# Fitting a minibinder to a helical face of chorismate mutase

The surface this binder covered was a long helical stretch of chorismate mutase from a Gemmatimonadaceae bacterium. Greasy methionine, isoleucine and leucine side chains ran along it, interspersed with serines and bordered by arginines and glutamates. The binder, a 70-residue miniprotein, met it with two helices.

Target sequence (possibly one domain of the enzyme): MQTTSNQTDRTPDRTPDRDREQQRASDRVDTLRASIDRIDEMLISLVGERQRLARAVGVAKRTACLPPVDSARESDVIQRIAGLASDHGVSDHEARLLADQLIRLARTTQGLPMVSRGGAAA

Starting binder: SLSPEDKRYLLGIVARYRRGVRRISRQLLEKADKFPPGSPSSKLLREVGENIARTQLSKADRWEREVRAQ

The predicted pose of the binder on its target:
Amino acid sequence: MQTTSNQTDRTPDRTPDRDREQQRASDRVDTLRASIDRIDEMLISLVGERQRLARAVGVAKRTACLPPVDSARESDVIQRIAGLASDHGVSDHEARLLADQLIRLARTTQGLPMVSRGGAAA
Amino acid sequence: SLSPEDKRYLLGIVARYRRGVRRISRQLLEKADKFPPGSPSSKLLREVGENIARTQLSKADRWEREVRAQ
């Protein structure tokens, strides 16, 4: 119990206490990064299954004589992903960037032209 | 090592992830049942649903073990 001191200087010269605090923070960073790595493994595996479905869609479109590129569907994908992401703490901008990449990946695995829009980037 | 609070937080994420994986897998299997049995569409949707469940639950199990060991 202290008058003036919540003891901001309780151990002013205690290097070991500061070193332990820094080490715990460093360990926490490493542990959180390991969890991010597990999430990344899960994510890339799901992308792989998504690509299997995208390839099957491409085959089905050819059988049905449907156009290989479906801009309305691609727009729908973007809107759905943006809508889902808002519920999970992902910004609208982040979600749309991800959706654009997923569309590019789907076109690639189906052998379709890359999305070339507005001429600047392809 | 993790604090008990951090451990509980990460295990909570793992638990929610497992529930999501099971939901997605179930939905794919239900969609597979809307096609003729043995059709290419039914087989594909079933394989994808089963692969998602198998691979993702196995990864979640590893993640949980690593968190608990901390």

Every structure and binding effect described here was predicted by computation, not measured. At each step, a script made a few substitutions in the running best. Target residues are always labelled as such, and all others belong to the binder.

## The middle of the second helix

Step 1 combined V48→E, N51→H and V67→H. V48 had packed against target L53, while N51 grazed target E49 and R52, and V67 grazed target S35. Following these substitutions, the complex showed impaired predicted binding. The variant could not be placed reliably on the target. Putting a carboxylate against a leucine may have been costly, though the histidines could also have contributed.

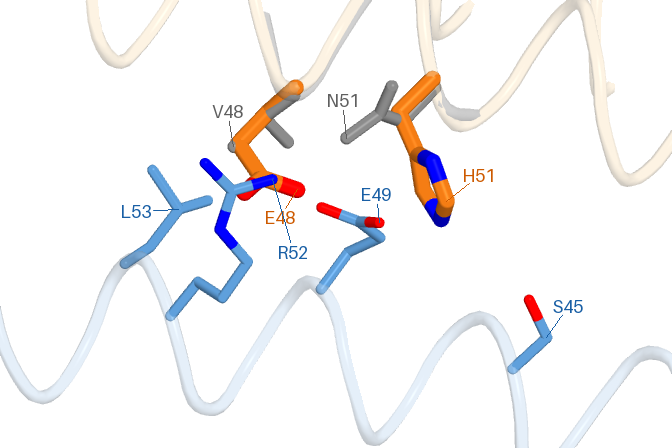
V48→E and N51→H laid onto the earlier design's pose near target S45, E49, R52 and L53, with old side chains gray, new ones orange and target residues blue. Only one of the repeated predictions is pictured each time, with dashes for its possible hydrogen bonds; the text counts only contacts that most of the models share.

Step 2 made V48→I, N51→S and Q56→M. The first two again altered residues facing target E49, R52 and L53. Q56 had lain against target M42 and L46, hydrogen bonding to target S45 and the backbone of target M42. With these changes, the binder's computed affinity slipped, and no dependable pose emerged. Methionine cannot reproduce those hydrogen bonds, which is one possible reason.

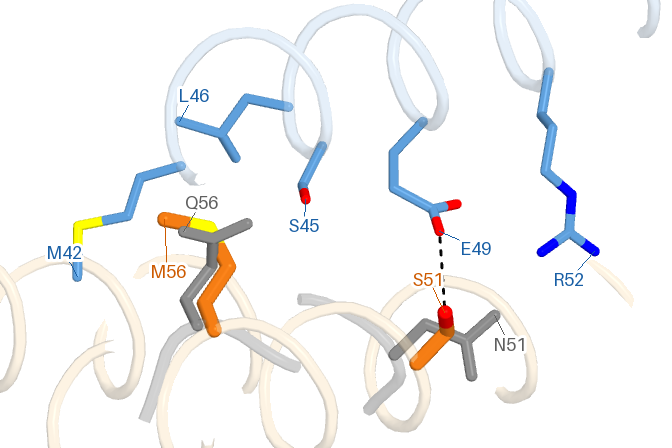
Q56→M and N51→S beside target M42, S45, L46, E49 and R52.

Step 3 brought Y17→L, Q56→N and K59→V. All three old residues had touched target M42, with Q56 also bonding to target S45 and K59 resting on target E41. Given these substitutions, predicted binding rose sharply, and the variant became the running best.

L17 still touched target M42. The shorter N56 kept its contact with that methionine and its bond to target S45, but gave up the backbone bond and target L46. V59 packed on target R38, E41 and M42, and N51 settled against target E49. Smaller side chains may have let the helices sit more snugly, and valine removed a positive charge near target R38, but no single substitution could be credited.

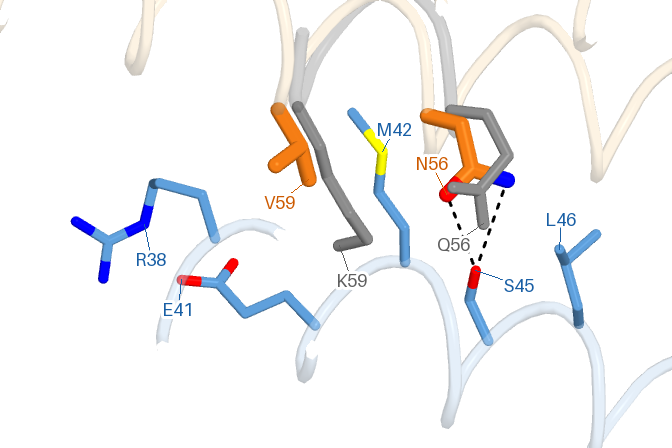
Q56→N and K59→V with target R38, E41, M42, S45 and L46.

Step 4 paired E47→D with V48→F. E47 had formed a salt bridge with target R52, and V48 now sat against target E49 and L53. What we saw was much looser predicted binding, with the binder's position left uncertain. Aspartate may have been too short for the bridge, or phenylalanine too bulky for the valine's space.

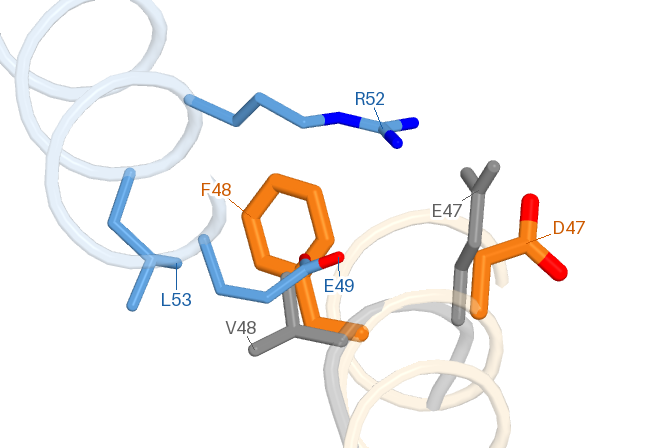
V48→F and E47→D near target E49, R52 and L53.

## Around target M42 and S45

Step 5 tried L10→N, V48→N and N56→Y. L10 had only brushed target T31, L32 and S35, V48 had covered target E49 and L53, and N56 had touched target M42 and bonded to target S45. Grafting these onto the running best greatly loosened its modelled grip. There was no trustworthy arrangement to inspect, but two hydrophobic residues had turned polar, and a large ring may have crowded position 56.

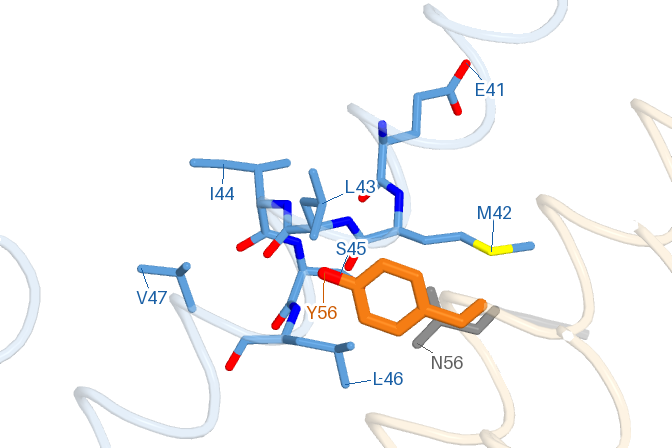
N56→Y laid onto the earlier design's pose, along target residues E41 to V47.

Step 6 made D6→E, at a salt bridge with target R28, and N56→L, at the contact with target M42 and S45. What this variant did to predicted binding was reduce it severely. E6 kept the bridge and packed against the arginine. L56 touched target M42 and L46 but could not hydrogen bond to target S45. Losing that bond was the likelier cause, although leucine was not tested alone.

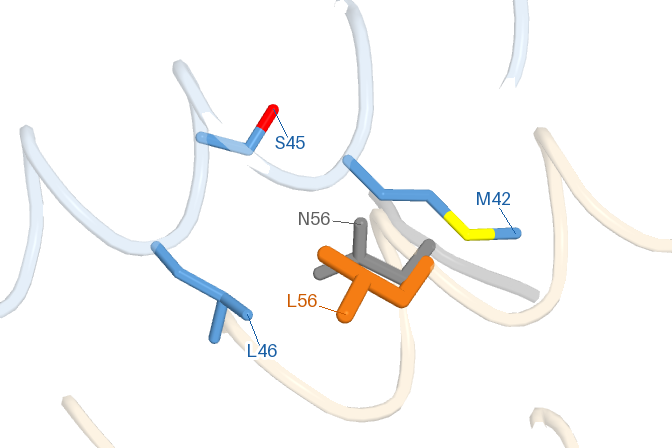
N56→L against target M42, S45 and L46.

Step 7 combined Y9→Q and T55→D. Y9 had no lasting contact with the target, and T55 just reached target S45. Following the pair, the complex showed improved predicted binding, so both were carried forward. Q9 made no steady contact either, and D55 lay close to target E49, a like charge that would ordinarily repel it. The contacts did not explain this gain.

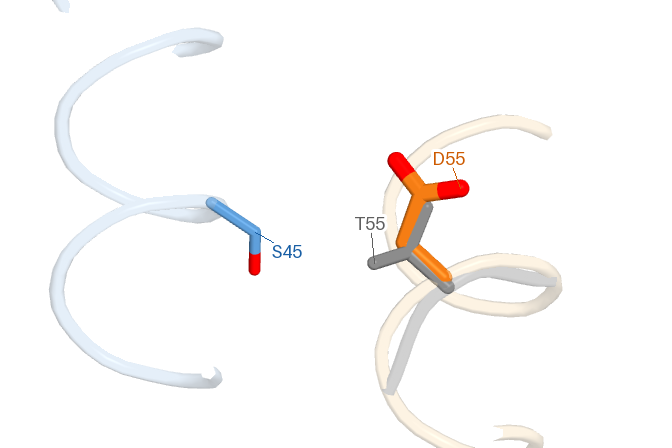
T55→D near target S45.

Step 8 introduced N56→I, A60→H and R62→G. N56 had engaged target M42 and S45, A60 had skimmed target M42, and R62 had bridged to target E41. The binder's computed affinity fell steeply, and its placement became unreliable. There were several plausible reasons: isoleucine cannot bond to serine, histidine needs more room than alanine, and glycine tends to destabilize a helix.

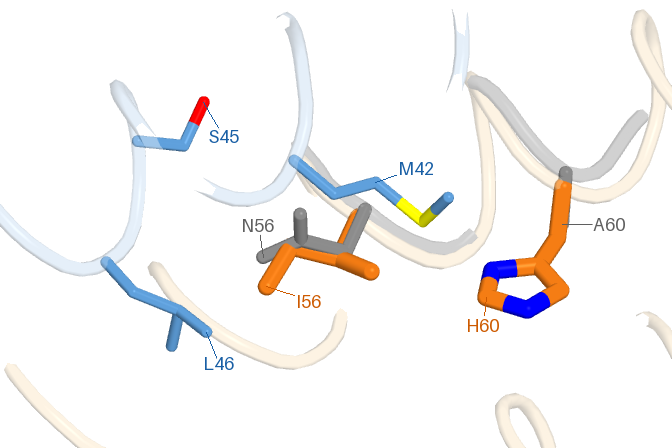
N56→I and A60→H near target M42, S45 and L46.

## The side chains around target R38

Step 9 made V48→M, W63→F and E66→A. V48 had packed on target E49 and L53. W63 had spread across target S35, R38, I39 and M42, hydrogen bonding to the serine, and E66 had bridged to target R38. Given these changes, predicted binding dropped a long way, and no convincing pose remained. Phenylalanine lacks tryptophan's ring NH and alanine has no charge, so two neighboring polar anchors were probably lost together.

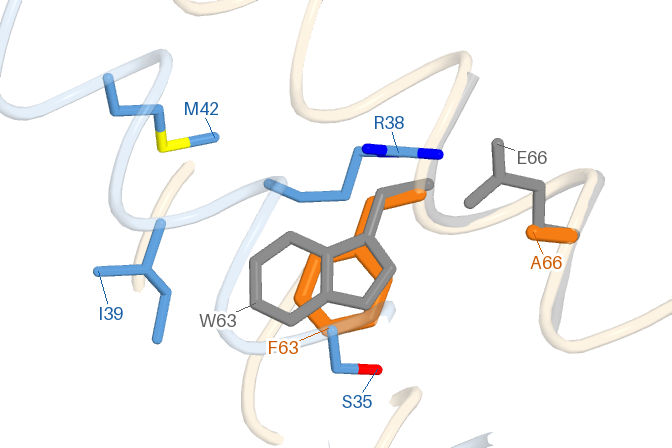
W63→F and E66→A laid onto the earlier design's pose, with target S35, R38, I39 and M42.

Step 10 tried L17→F, N51→D and E66→I. L17 by now only grazed target M42, N51 hydrogen bonded to target E49, and E66 paired with target R38. The result was far looser modelled binding, without a well-defined complex. Aspartate would have replaced a hydrogen bond donor with a negative charge facing a glutamate, and isoleucine could not sustain the salt bridge. Either might have hurt.

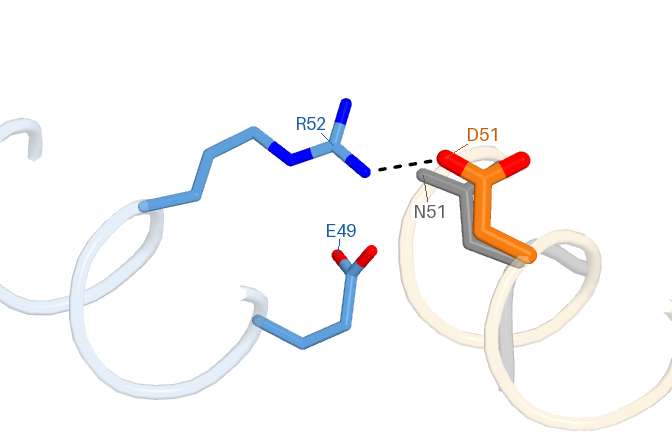
N51→D near target E49 and R52.

Step 11 combined L2→Q, R62→K and E66→K. L2 had rested on target T31, while R62 and E66 had bridged to target E41 and R38, respectively. Grafting these onto the running best weakened its predicted grip considerably. Q2 hardly reached target T31, and neither lysine held a steady contact. W63 also came off target M42, and L10 lost the packing it had acquired against target L32. Reversing the charge opposite target R38 was a likely contributor.

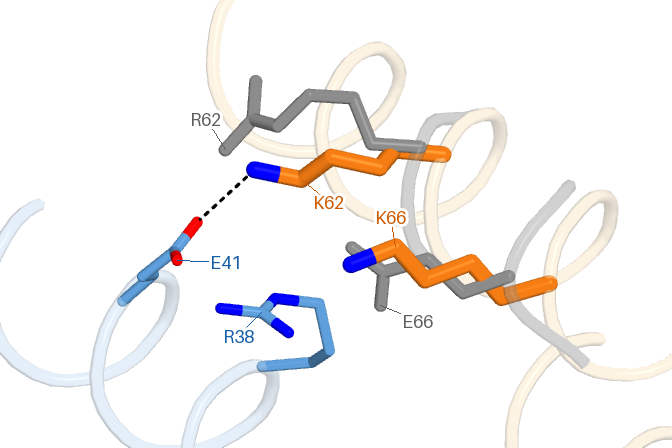
R62→K and E66→K near target R38 and E41.

Step 12 made S58→A, V59→Y and W63→F. S58 had no regular partner, V59 had packed on target R38, E41 and M42, and W63 had spanned target S35, R38, I39 and M42. Relative to the running best, this variant reduced computed binding.

A58 stayed out of contact, and Y59 touched target E41 and M42. F63 kept target S35 and R38 but lost the hydrogen bond, along with target I39 and M42. R62 gained packing on target R38, while L10 left target L32. The smaller ring at 63 seemed to cover this patch less well, though the tyrosine may have shared the blame.

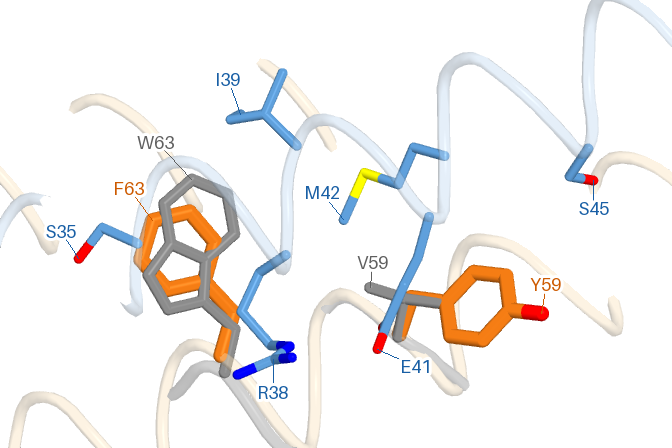
W63→F and V59→Y against target S35, R38, I39, E41, M42 and S45.

Step 13 altered three salt bridges with D6→Q, R62→S and E66→D, whose old partners were target R28, E41 and R38, respectively. Following these substitutions, the complex showed weaker predicted binding. D66 kept its bridge, but Q6 merely brushed target R28, S62 merely brushed target R38, and L10 again left target L32. Giving up two charge pairs with little in return may account for the decline.

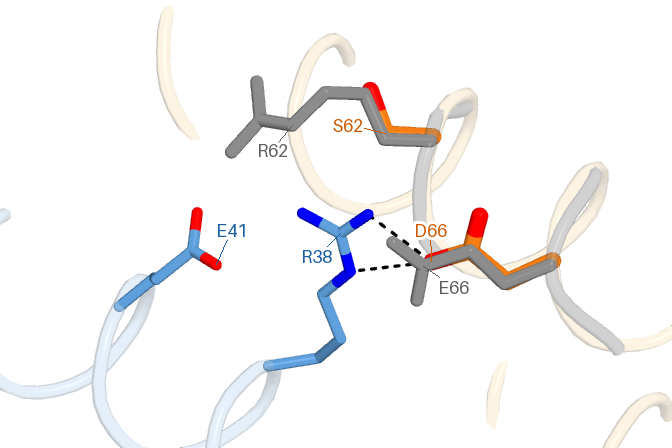
E66→D and R62→S near target R38 and E41.

## The ends and edges of the interface

Step 14 brought L2→K, L44→F and D55→E. L2 and L44 had packed at opposite ends of the site, on target T31 and L53, and D55 had sat near target E49. Here the binder's predicted affinity fell markedly. F44 reached target R52, L53 and A56, but K2 had no steady partner, E55 only grazed target S45, and L10 came away from target L32. Broader contact at one end may have failed to offset losses at the other.

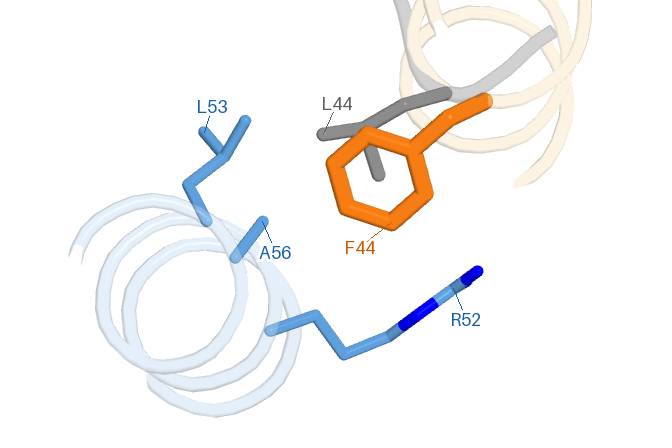
L44→F against target R52, L53 and A56.

Step 15 made L2→I, V59→I and R62→I. L2 had touched target T31, V59 had packed on target R38, E41 and M42, and R62 had bridged to target E41. Given the three isoleucines, modelled binding rose, and this became the running best.

I2 and I59 kept their predecessors' partners, while I62 gave up the bridge and lightly touched target R38. The chain ends gained hydrogen bonds, from the backbone of S1 to target D27 and from Q70 to target T31. Those bonds may have helped, as may fuller packing at 59 or removing a positive charge near target R38. The bridge to target E41 was evidently dispensable in this combination.

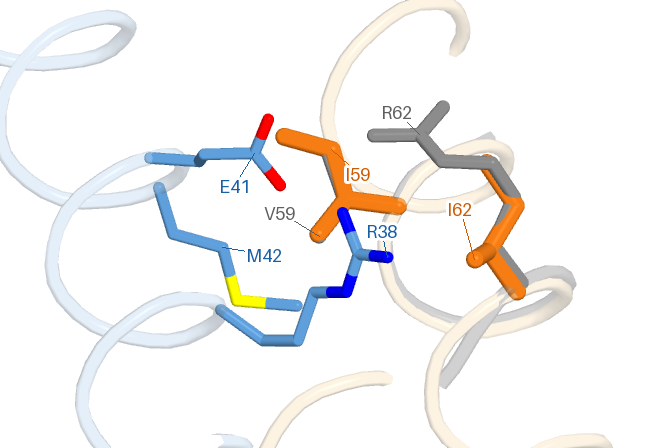
V59→I and R62→I with target R38, E41 and M42.

Step 16 tried V48→I, D55→F and E66→D. V48 had lain on target E49 and L53, D55 had been near target E49, and E66 had paired with target R38. What we saw was looser predicted binding. I48 added target R52 to its contacts, F55 packed on target S45, and D66 kept the bridge, but L44 lost target L53. Extra bulk at 48 may have displaced that neighbor, although the contacts did not settle the cause.

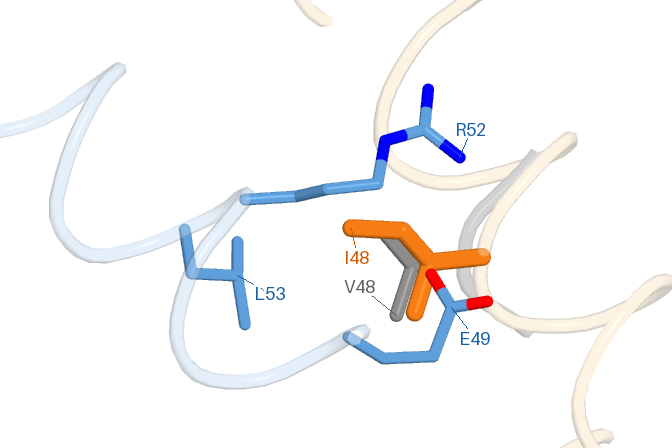
V48→I against target E49, R52 and L53.

Step 17 combined L10→F, L17→A and I52→R. L10 had lightly touched target T31, L32 and S35, L17 had grazed target M42, and I52 had packed on target L46 and E49. Grafting these onto the running best greatly loosened its computed grip, leaving no credible pose. Arginine might have paired with target E49, but it probably suited target L46 poorly. The other two substitutions may also have disturbed the binder's own packing.

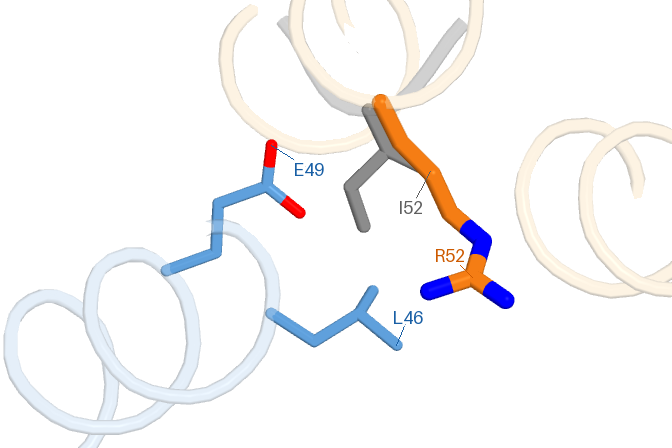
I52→R near target L46 and E49.

## What this target wants

The best design overall came from step 15. It differed from the start by L2→I, Y9→Q, Y17→L, T55→D, Q56→N, K59→I and R62→I, and was predicted to bind far better, with a confidently modelled interface.

Final binder: SISPEDKRQLLGIVARLRRGVRRISRQLLEKADKFPPGSPSSKLLREVGENIARDNLSIADIWEREVRAQ

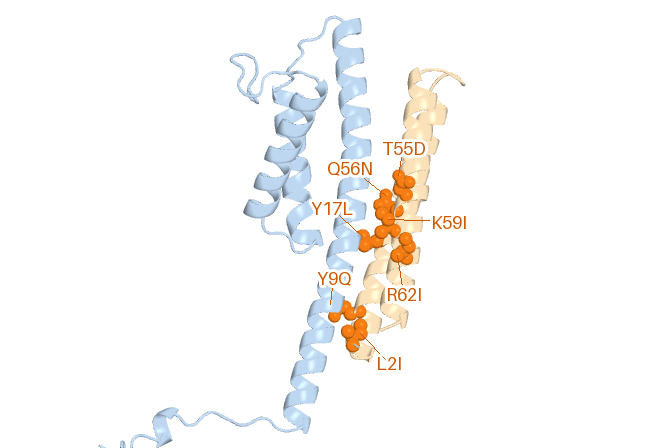
The whole final complex, with the target pale blue, the binder pale orange and side chains that differ from the start shown as orange spheres.

Because substitutions always came in groups, preferences at single positions are inferences. The predictions favor a second helix that lays aliphatic side chains along the target: L44 and V48 on target L53, I52 on target L46, and isoleucine or valine at 59 on target R38, E41 and M42. Among these, they favor polar groups with matching partners: N51 for target E49, the short amide of N56 for target S45, and W63, which bonded to target S35 while covering target I39 and M42.

Around that core, they favor acidic residues at 6, 47 and 66, facing target R28, R52 and R38, and a branched hydrophobic residue at 2 against target T31. Position 62 did not need a charge, and aspartate was accepted at 55 despite nearby target E49.

The changes to avoid, on these predictions, are replacing valine at 48, putting a hydrophobic or aromatic residue at 56, shrinking the tryptophan at 63, and removing or reversing the negative charge at 66. Every variant that included one of them was predicted to bind worse.